The target is a lipoprotein from Vibrio: MKKIQRSVLALSLLGLIAGCQLTASEPLQPTANQDIIESAKNELDGIEELEVSDEGVITFTQRLRTPGTYWIPARIKELSYDISCVQLSYFIDRGMVVKSAFLGARGRVEYYDMERCMKDTPFQ

The starting nanobody, numbered sequentially along its chain, is: QLQLVESGGGLVQAGGSMRLSCAASGTTDQYYMGWHRQAPGKQRELVAKIFKRFPYYDDSVKGRFTISRDNTKNTVYLQMNSLKVEDTAVYYCAALSIDGPLFSYWGQGTQVTVSS

Structure prediction before any mutation:
């Protein structure tokens, strides 16, 4: 399935769409049970950069603040790994998915689950 | 151009505590702010970094050091507890941009000496 579609909890005009060949990061499916999701909602409440969905996704959103700036792949990777695999490791390890959205020029979305955190763990 | 000025270094006995400060000349919102250290004859190494409210620590200092920031003062702090002789180094504050164009800014360093 191609990921063109975004969550439609606030139903959107968006759905799951199979379109032309697109090279995009595929969304990961959470496996966390409801107790873990509720724990995340409670513990992360009040952290403005983080939102927790009913489906088990923690979304970290970062915007460019200054006109003329742009995202850089290495910085996106570093920050998304740090937030997902270091800061939110407790929830990742229990089946939650972290979505890091970098909004603005050259931005993108990165998804982490436990499998990807283990694969991307730097040896350095 | 962002200027960084460290303060708070000095001489302390092992087991003691010390707090370093890094005052920035402007906003640090789009930077990893961090502390690096370099002992004589060794390579500079990351000690701790922070982006917004999200800290990260090298394993050698976890549980002993705390990085924090005060956004209203554009200042980053490193609280160092349970100091060991191995923590002796020049400590540098750094600001590394998270977006392009890429910039890095470094302070002049402050000496921390831990005596046994």
């Amino acid at each position: 399935m191609k990921k063109i579609q975004r969550s439609v909890l606030a139903l959107s005009l968006l759905g799951l769409i199979a379109g032309c060949q697109l090279t995009a990061s595929e969304p990961l499916q959470p496996t966390a049970n409801q107790d873990i999701i509720e724990s995340a909602k409670n513990e992360l409440d009040g952290i403005e950069e983080l939102e927790v969905s009913d489906e088990g996704v923690i979304t970290f959103t970062q915007r460019l603040r200054t006109p003329g700036t742009y995202w850089i792949p290495a910085r996106i990777k570093e920050l998304s790994y740090d937030i997902s695999c270091v800061q939110l490791s407790y929830f990742i390890d229990r089946g939650m998915v972290v979505k890091s959205a970098f909004l603005g020029a050259r931005g993108r979305v990165e998804y982490y689950d436990m499998e990807r955190c283990m694969k991307d763990t730097p040896f350095q | 151009q962002l200027q960084l000025v460290e303060s708070g270094g000095g001489l302390v006995q092992a087991g003691g505590s010390m707090r370093l400060s890094c005052a920035a000349s402007g906003t640090t919102d789009q930077y990893y702010m961090g502390w690096h250290r370099q002992a004589p004859g060794k390579q500079r190494e990351l000690v701790a970094k922070i982006f917004k409210r999200f800290p990260y620590y090298d394993d050698s200092v976890k549980g002993r050091f705390t990085i924090s920031r005060d956004n209203t003062k554009n200042t980053v702090y490193l609280q160092m507890n349970s100091l060991k002789v191995e923590d002796t180094a020049v400590y540098y504050c750094a600001a590394l941009s998270i977006d392009g164009p890429l910039f890095s800014y470094w302070g002049q360093g402050t000496q921390v000496t831990v005596s046994s």

All structures and binding effects are computed, not measured.

## Variant 1: Y56F

The predicted grip of the Y56F variant on the target tightens. In CDR2, Tyr56 rests against target Val86 alone, whereas Phe56 also reaches Asp82 and Gln87. Losing the hydroxyl probably lets the ring settle more fully against this helix. The substitution enters the running best.

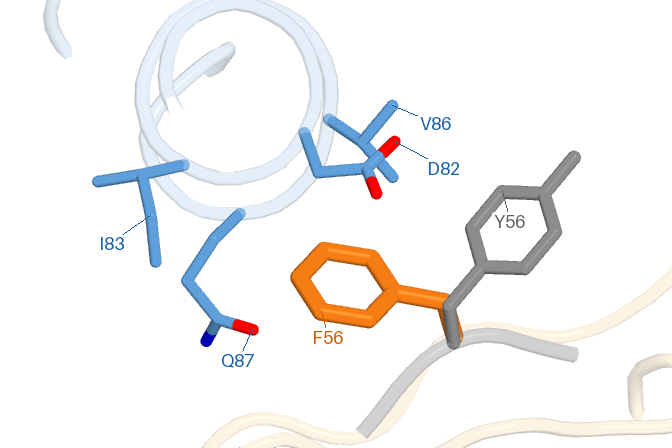
Y56F beside target Asp82, Ile83, Val86 and Gln87, with the old side chain gray, the new one orange and target residues blue. Throughout, dashed lines are the polar contacts of just the one model drawn; the text counts only contacts that most of the models share.

## Variant 2: L102S

Should L102S be made, recognition of the target is expected to improve. In CDR3, Leu102 lies against target Ile72 and Arg75. Serine only grazes them, while binder Leu96 gains contact with Arg75, so a smaller residue may give the loop room to settle. L102S joins Y56F in the running best.

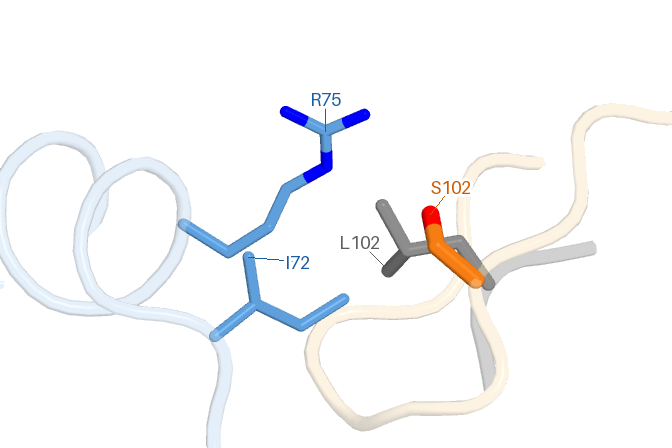
L102S with target Ile72 and Arg75.

## Variant 3: G100F

For predicted binding, G100F is strongly detrimental. Phe100 keeps the glycine's backbone hydrogen bond to target Tyr70 and adds packing against Tyr70 and Ile72. Neighboring binder Asp99 trades contact with target Trp71 for a hydrogen bond to Thr69. The added contacts do not explain the loss; CDR3 may need a backbone shape that glycine adopts most easily. Gly100 stays.

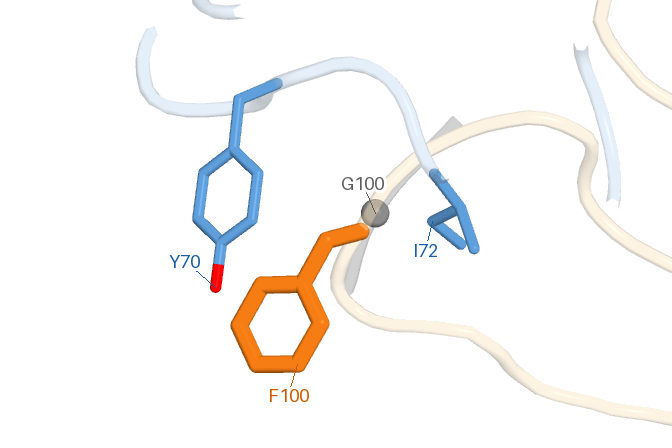
G100F with target Tyr70 and Ile72.

## Variant 4: S102W

The S102W variant looks like a step backward in the predictions. Whereas Ser102 skims target Ile72 and Arg75, tryptophan lies against Thr66 and Thr69 in the target loop. Serine outperforms both leucine and tryptophan, suggesting that bulk is unhelpful here, and it is retained.

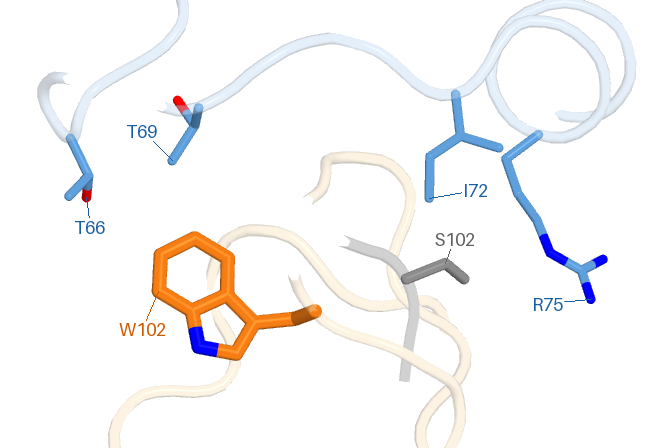
S102W with target Thr66, Thr69, Ile72 and Arg75.

## Variant 5: D99W/P101N

There is reason to expect that D99W/P101N makes binding much weaker. Binder Asp99 forms a salt bridge with target Arg65 and contacts Leu64 and Trp71, while tryptophan meets only Thr69. Binder Asn101 loses the proline's faint contact with target Tyr70. The missing charge is a plausible cause, although neither substitution is tested alone. Both are dropped.

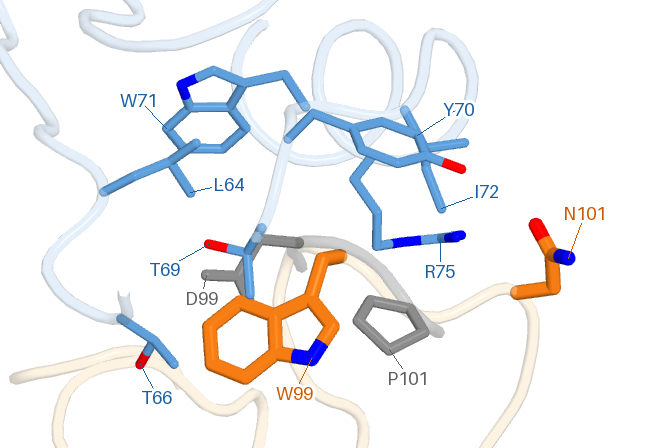
D99W/P101N with target Leu64, Thr69, Tyr70 and Trp71.

## Variant 6: K52F/D99G

With K52F/D99G, the binder is predicted to hold the target far less firmly. Phe52 replaces the lysine's hydrogen bond to target Gln62 with packing against Glu49 and Gln62. Gly99 gives up the salt bridge to target Arg65 and only brushes the loop. Either polar loss could contribute, and neither substitution is kept.

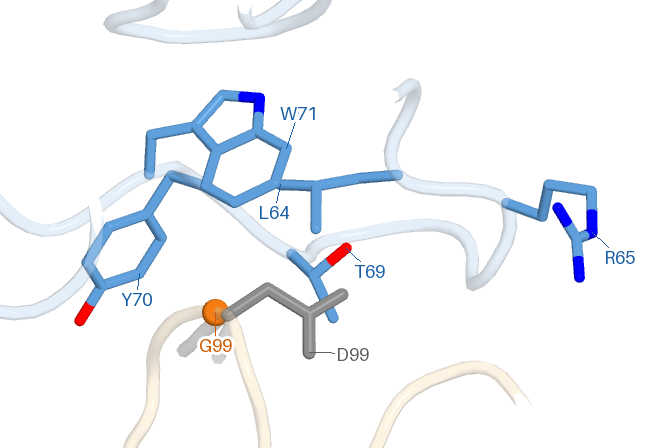
D99G with target Leu64, Arg65 and Trp71.

## Variant 7: K52T/G100Y

The modelled grip of the K52T/G100Y variant loosens. The shorter Thr52 loses the hydrogen bond to target Gln62. Tyr100 keeps the backbone bond to target Tyr70 and leans on Tyr70 and Ile72, while binder Gln30 loses its contacts with target Arg63 and Arg65. The two effects cannot be separated, and the running best stands.

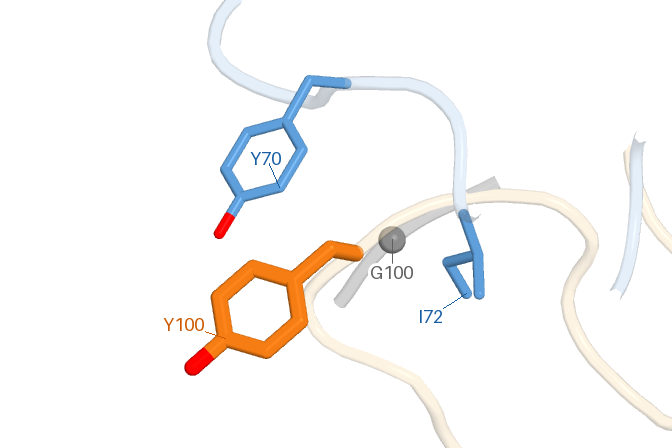
G100Y with target Tyr70 and Ile72.

## Variant 8: L96K

Should L96K be made, recognition is predicted to deteriorate sharply. Like leucine, Lys96 in CDR3 lies against target Arg75, but it brings a positive charge close to that arginine. Repulsion plausibly outweighs its new salt bridge with target Glu78, and binder Gln30 and Lys52 each lose a hydrogen bond. Leu96 stays.

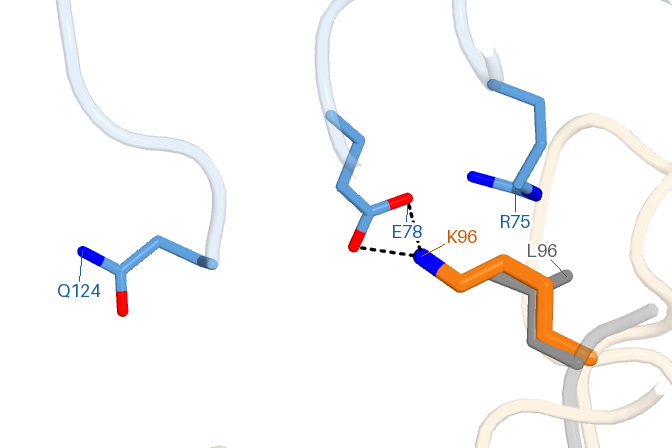
L96K with target Arg75 and Glu78.

## Variant 9: Y31H/F56S

For computed binding, Y31H/F56S is highly detrimental. In CDR1, His31 loses the tyrosine's marginal contact with target Arg65. Ser56 hardly reaches target Val86, whereas phenylalanine covers Asp82, Val86 and Gln87. Lost helix packing seems the likelier cause, though it is not isolated. The pair is discarded.

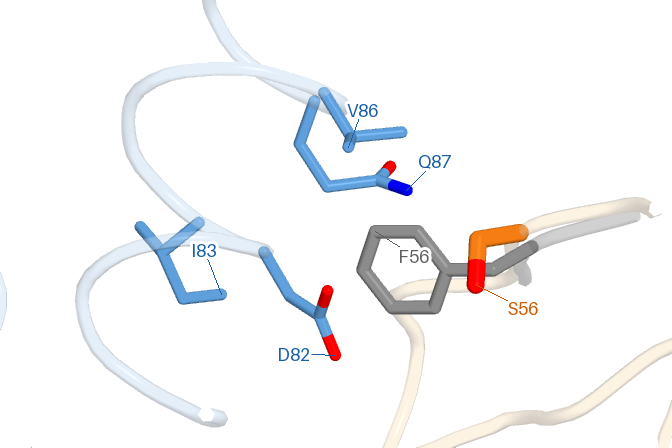
F56S with target Asp82, Val86 and Gln87.

## Variant 10: Y31W/G100M

As modelled, Y31W/G100M looks like a large step backward. Binder Trp31 finds no stable contact. Met100 loses the backbone hydrogen bond to target Tyr70 and only grazes Thr69, Tyr70 and Ile72. This fits a preference for glycine, although Trp31 may contribute. Neither is carried forward.

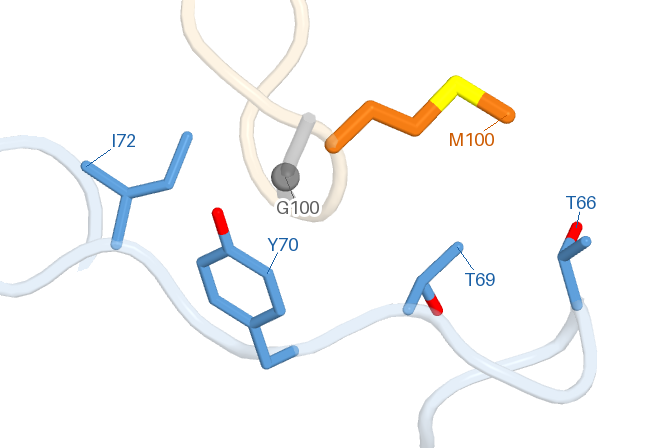
G100M with target Thr69, Tyr70 and Ile72.

## Variant 11: F54L

F54L is expected to make binding much weaker. In CDR2, Phe54 spans target Ile47, Glu49, Leu50, Ile83 and Gln87, while leucine reaches only the last two. The salt bridge from binder Arg53 to target Glu49 also disappears. This largely hydrophobic patch appears to need the broad ring, which is retained.

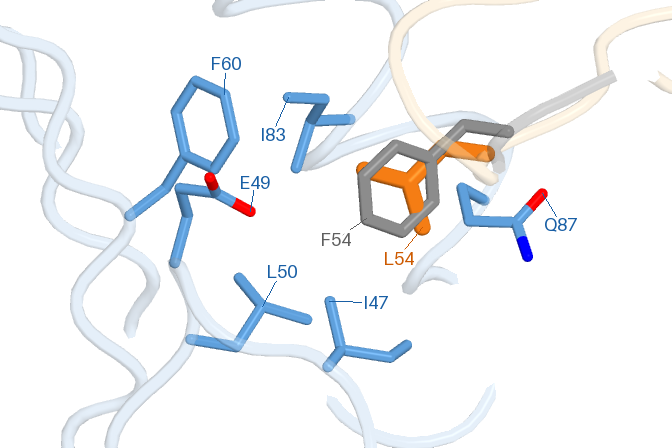
F54L with target Ile47, Glu49, Leu50, Ile83 and Gln87.

## Variant 12: F56I

With F56I, the binder is predicted to hold the target about as firmly. Ile56 keeps contact with target Asp82 and Val86 but not Gln87, which gains a hydrogen bond with the backbone of binder Pro55. A sizeable nonpolar side chain seems sufficient here, aromatic or not. The running best keeps Phe56.

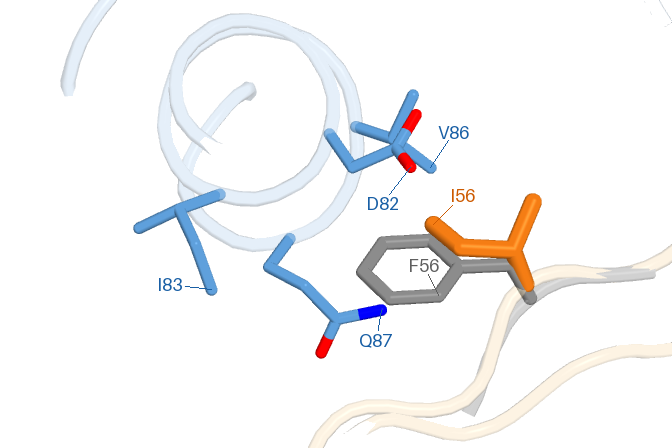
F56I with target Asp82, Val86 and Gln87.

## Variant 13: I98L/D99E

The computed grip of the I98L/D99E variant tightens. Binder Ile98 contacts only target Trp71; leucine adds Arg75, Ile76, Leu79 and a backbone hydrogen bond with Ile72. Binder Glu99 keeps the aspartate's contacts with target Leu64 and Trp71. In place of the salt bridge, it lies along target Arg65 and hydrogen bonds to that residue's backbone and to Thr69. Different branching and longer reach may together seat CDR3 more closely. Both substitutions enter the running best.

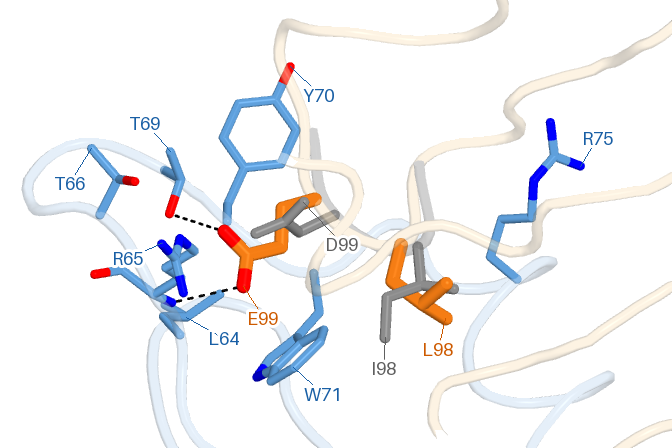
I98L/D99E with target Leu64, Arg65, Thr69, Trp71 and Arg75.

## Variant 14: F56Y

Should F56Y be made, predicted recognition deteriorates. The restored tyrosine again contacts only target Val86, giving up Asp82 and Gln87, and binder Tyr32 and Ser97 each lose a hydrogen bond. The hydroxyl appears unfavorable in this background too, so Phe56 stays.

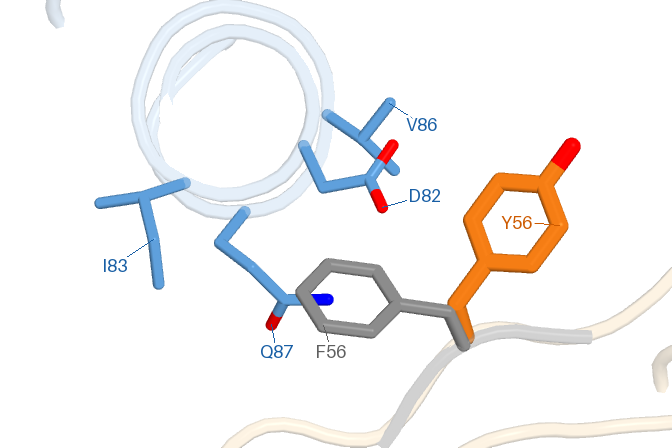
F56Y with target Asp82, Val86 and Gln87.

## Variant 15: Y32V/G100M

For modelled binding, Y32V/G100M is severely detrimental. In CDR1, Tyr32 lies against target Arg75, Glu78 and Leu79 and hydrogen bonds to Asp82 and the Leu79 backbone. Valine scarcely reaches Leu79. Met100 here keeps the backbone bond to target Tyr70 and contacts Tyr70 and Ile72. Losing either the tyrosine or the glycine could be costly, and both are retained.

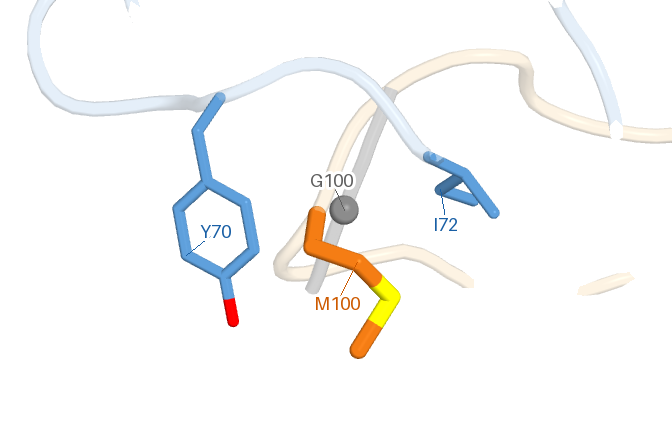
G100M with target Tyr70 and Ile72.

## Variant 16: L96Q

In the predictions, L96Q looks essentially neutral. Gln96 rests against target Arg75 as leucine does, and no other contacts change. The position apparently tolerates an uncharged polar side chain. The running best keeps Leu96.

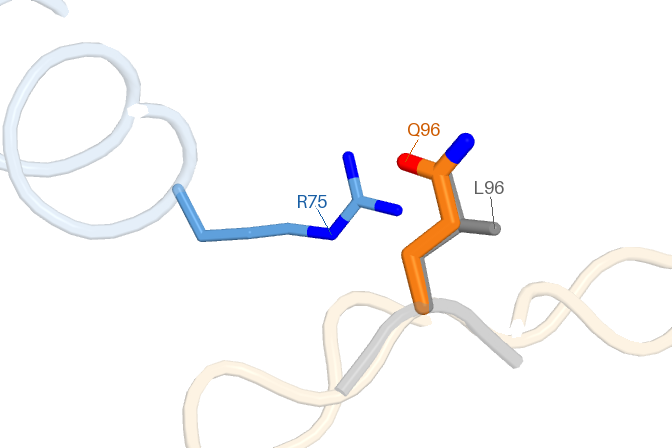
L96Q with target Arg75.

## Variant 17: L98R

There is reason to expect that L98R makes binding far weaker. The variant cannot be placed reliably on the target, so its contacts are unknown. Leu98 sits among target Trp71, Arg75, Ile76 and Leu79, where arginine would presumably bury a positive charge beside another. Leu98 stays.

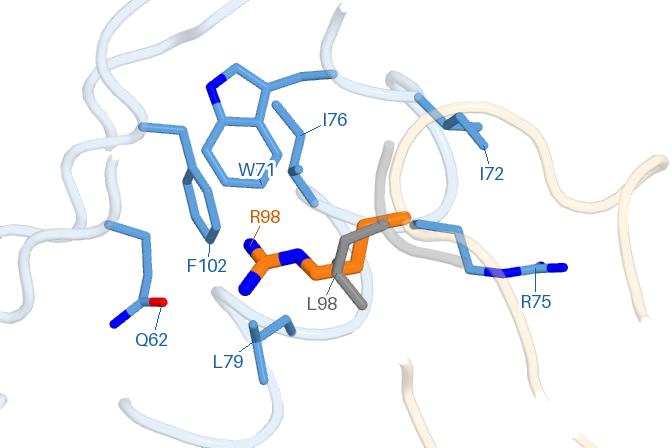
L98R laid onto the earlier design's pose, with target Trp71, Arg75, Ile76 and Leu79.

## Variant 18: L96D/L98I

With L96D/L98I, the binder is expected to hold the target about as firmly. Asp96 makes less contact with target Arg75 than leucine does, and Ile98 retreats to Trp71 alone. Binder Glu99 gains hydrogen bonds to target Thr66, which may compensate, as may the negative charge near Arg75. The result cautions against crediting Leu98 alone for the gain from I98L/D99E. The running best is unchanged.

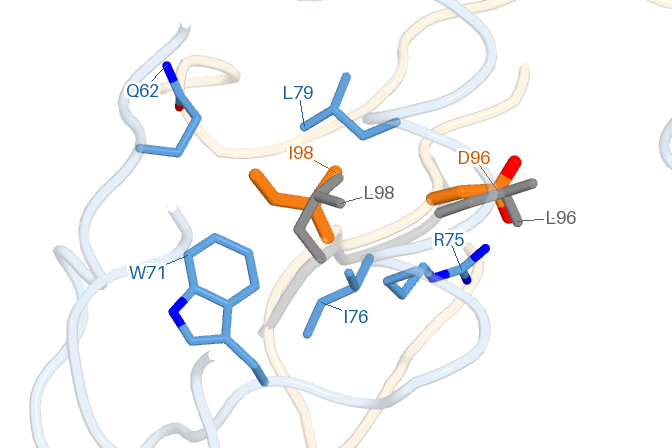
L96D/L98I with target Trp71, Arg75, Ile76 and Leu79.

## Design preferences

The best design overall carries Y56F/I98L/D99E/L102S and is predicted to bind far better than the start, with a confidently modelled interface.

Its sequence is: QLQLVESGGGLVQAGGSMRLSCAASGTTDQYYMGWHRQAPGKQRELVAKIFKRFPFYDDSVKGRFTISRDNTKNTVYLQMNSLKVEDTAVYYCAALSLEGPSFSYWGQGTQVTVSS

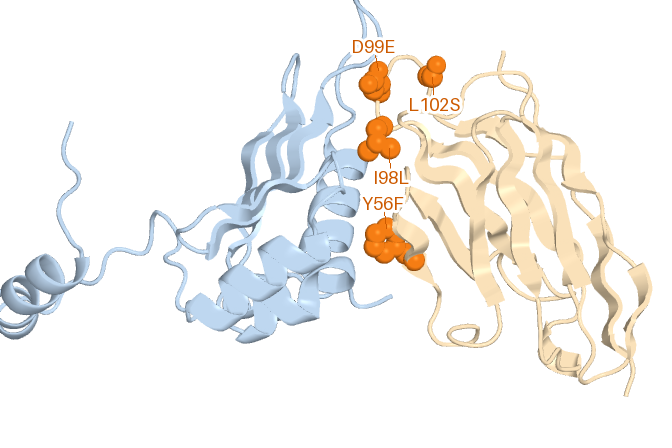
The whole final complex, with the target pale blue, the binder pale orange and side chains that differ from the start as orange spheres.

Along the target's helical surface and the adjoining hydrophobic patch, the predictions favor a binder with a broad ring at position 54 and a nonpolar residue, phenylalanine or isoleucine, at 56. Binder Tyr32 supplies packing and hydrogen bonds, and Lys49 pairs with target Glu78 and Asp82, although neither is tested alone. Binder Asp29, Gln30, Phe51 and Arg53 also make contacts but are never varied.

Against the target loop from Leu64 to Ile72 and the start of the helix, the predictions favor an aliphatic residue at binder position 98 and an acidic one at 99, with leucine and glutamate in the best design. They also favor glycine at 100 and a small residue such as serine at 102. Position 96 accepts leucine or glutamine.

They argue against positive charge at binder positions 96 and 98 near target Arg75, bulk at 100 or 102, leucine at 54 and tyrosine at 56. Removing the acid at 99 is also disfavored, though only paired substitutions test it.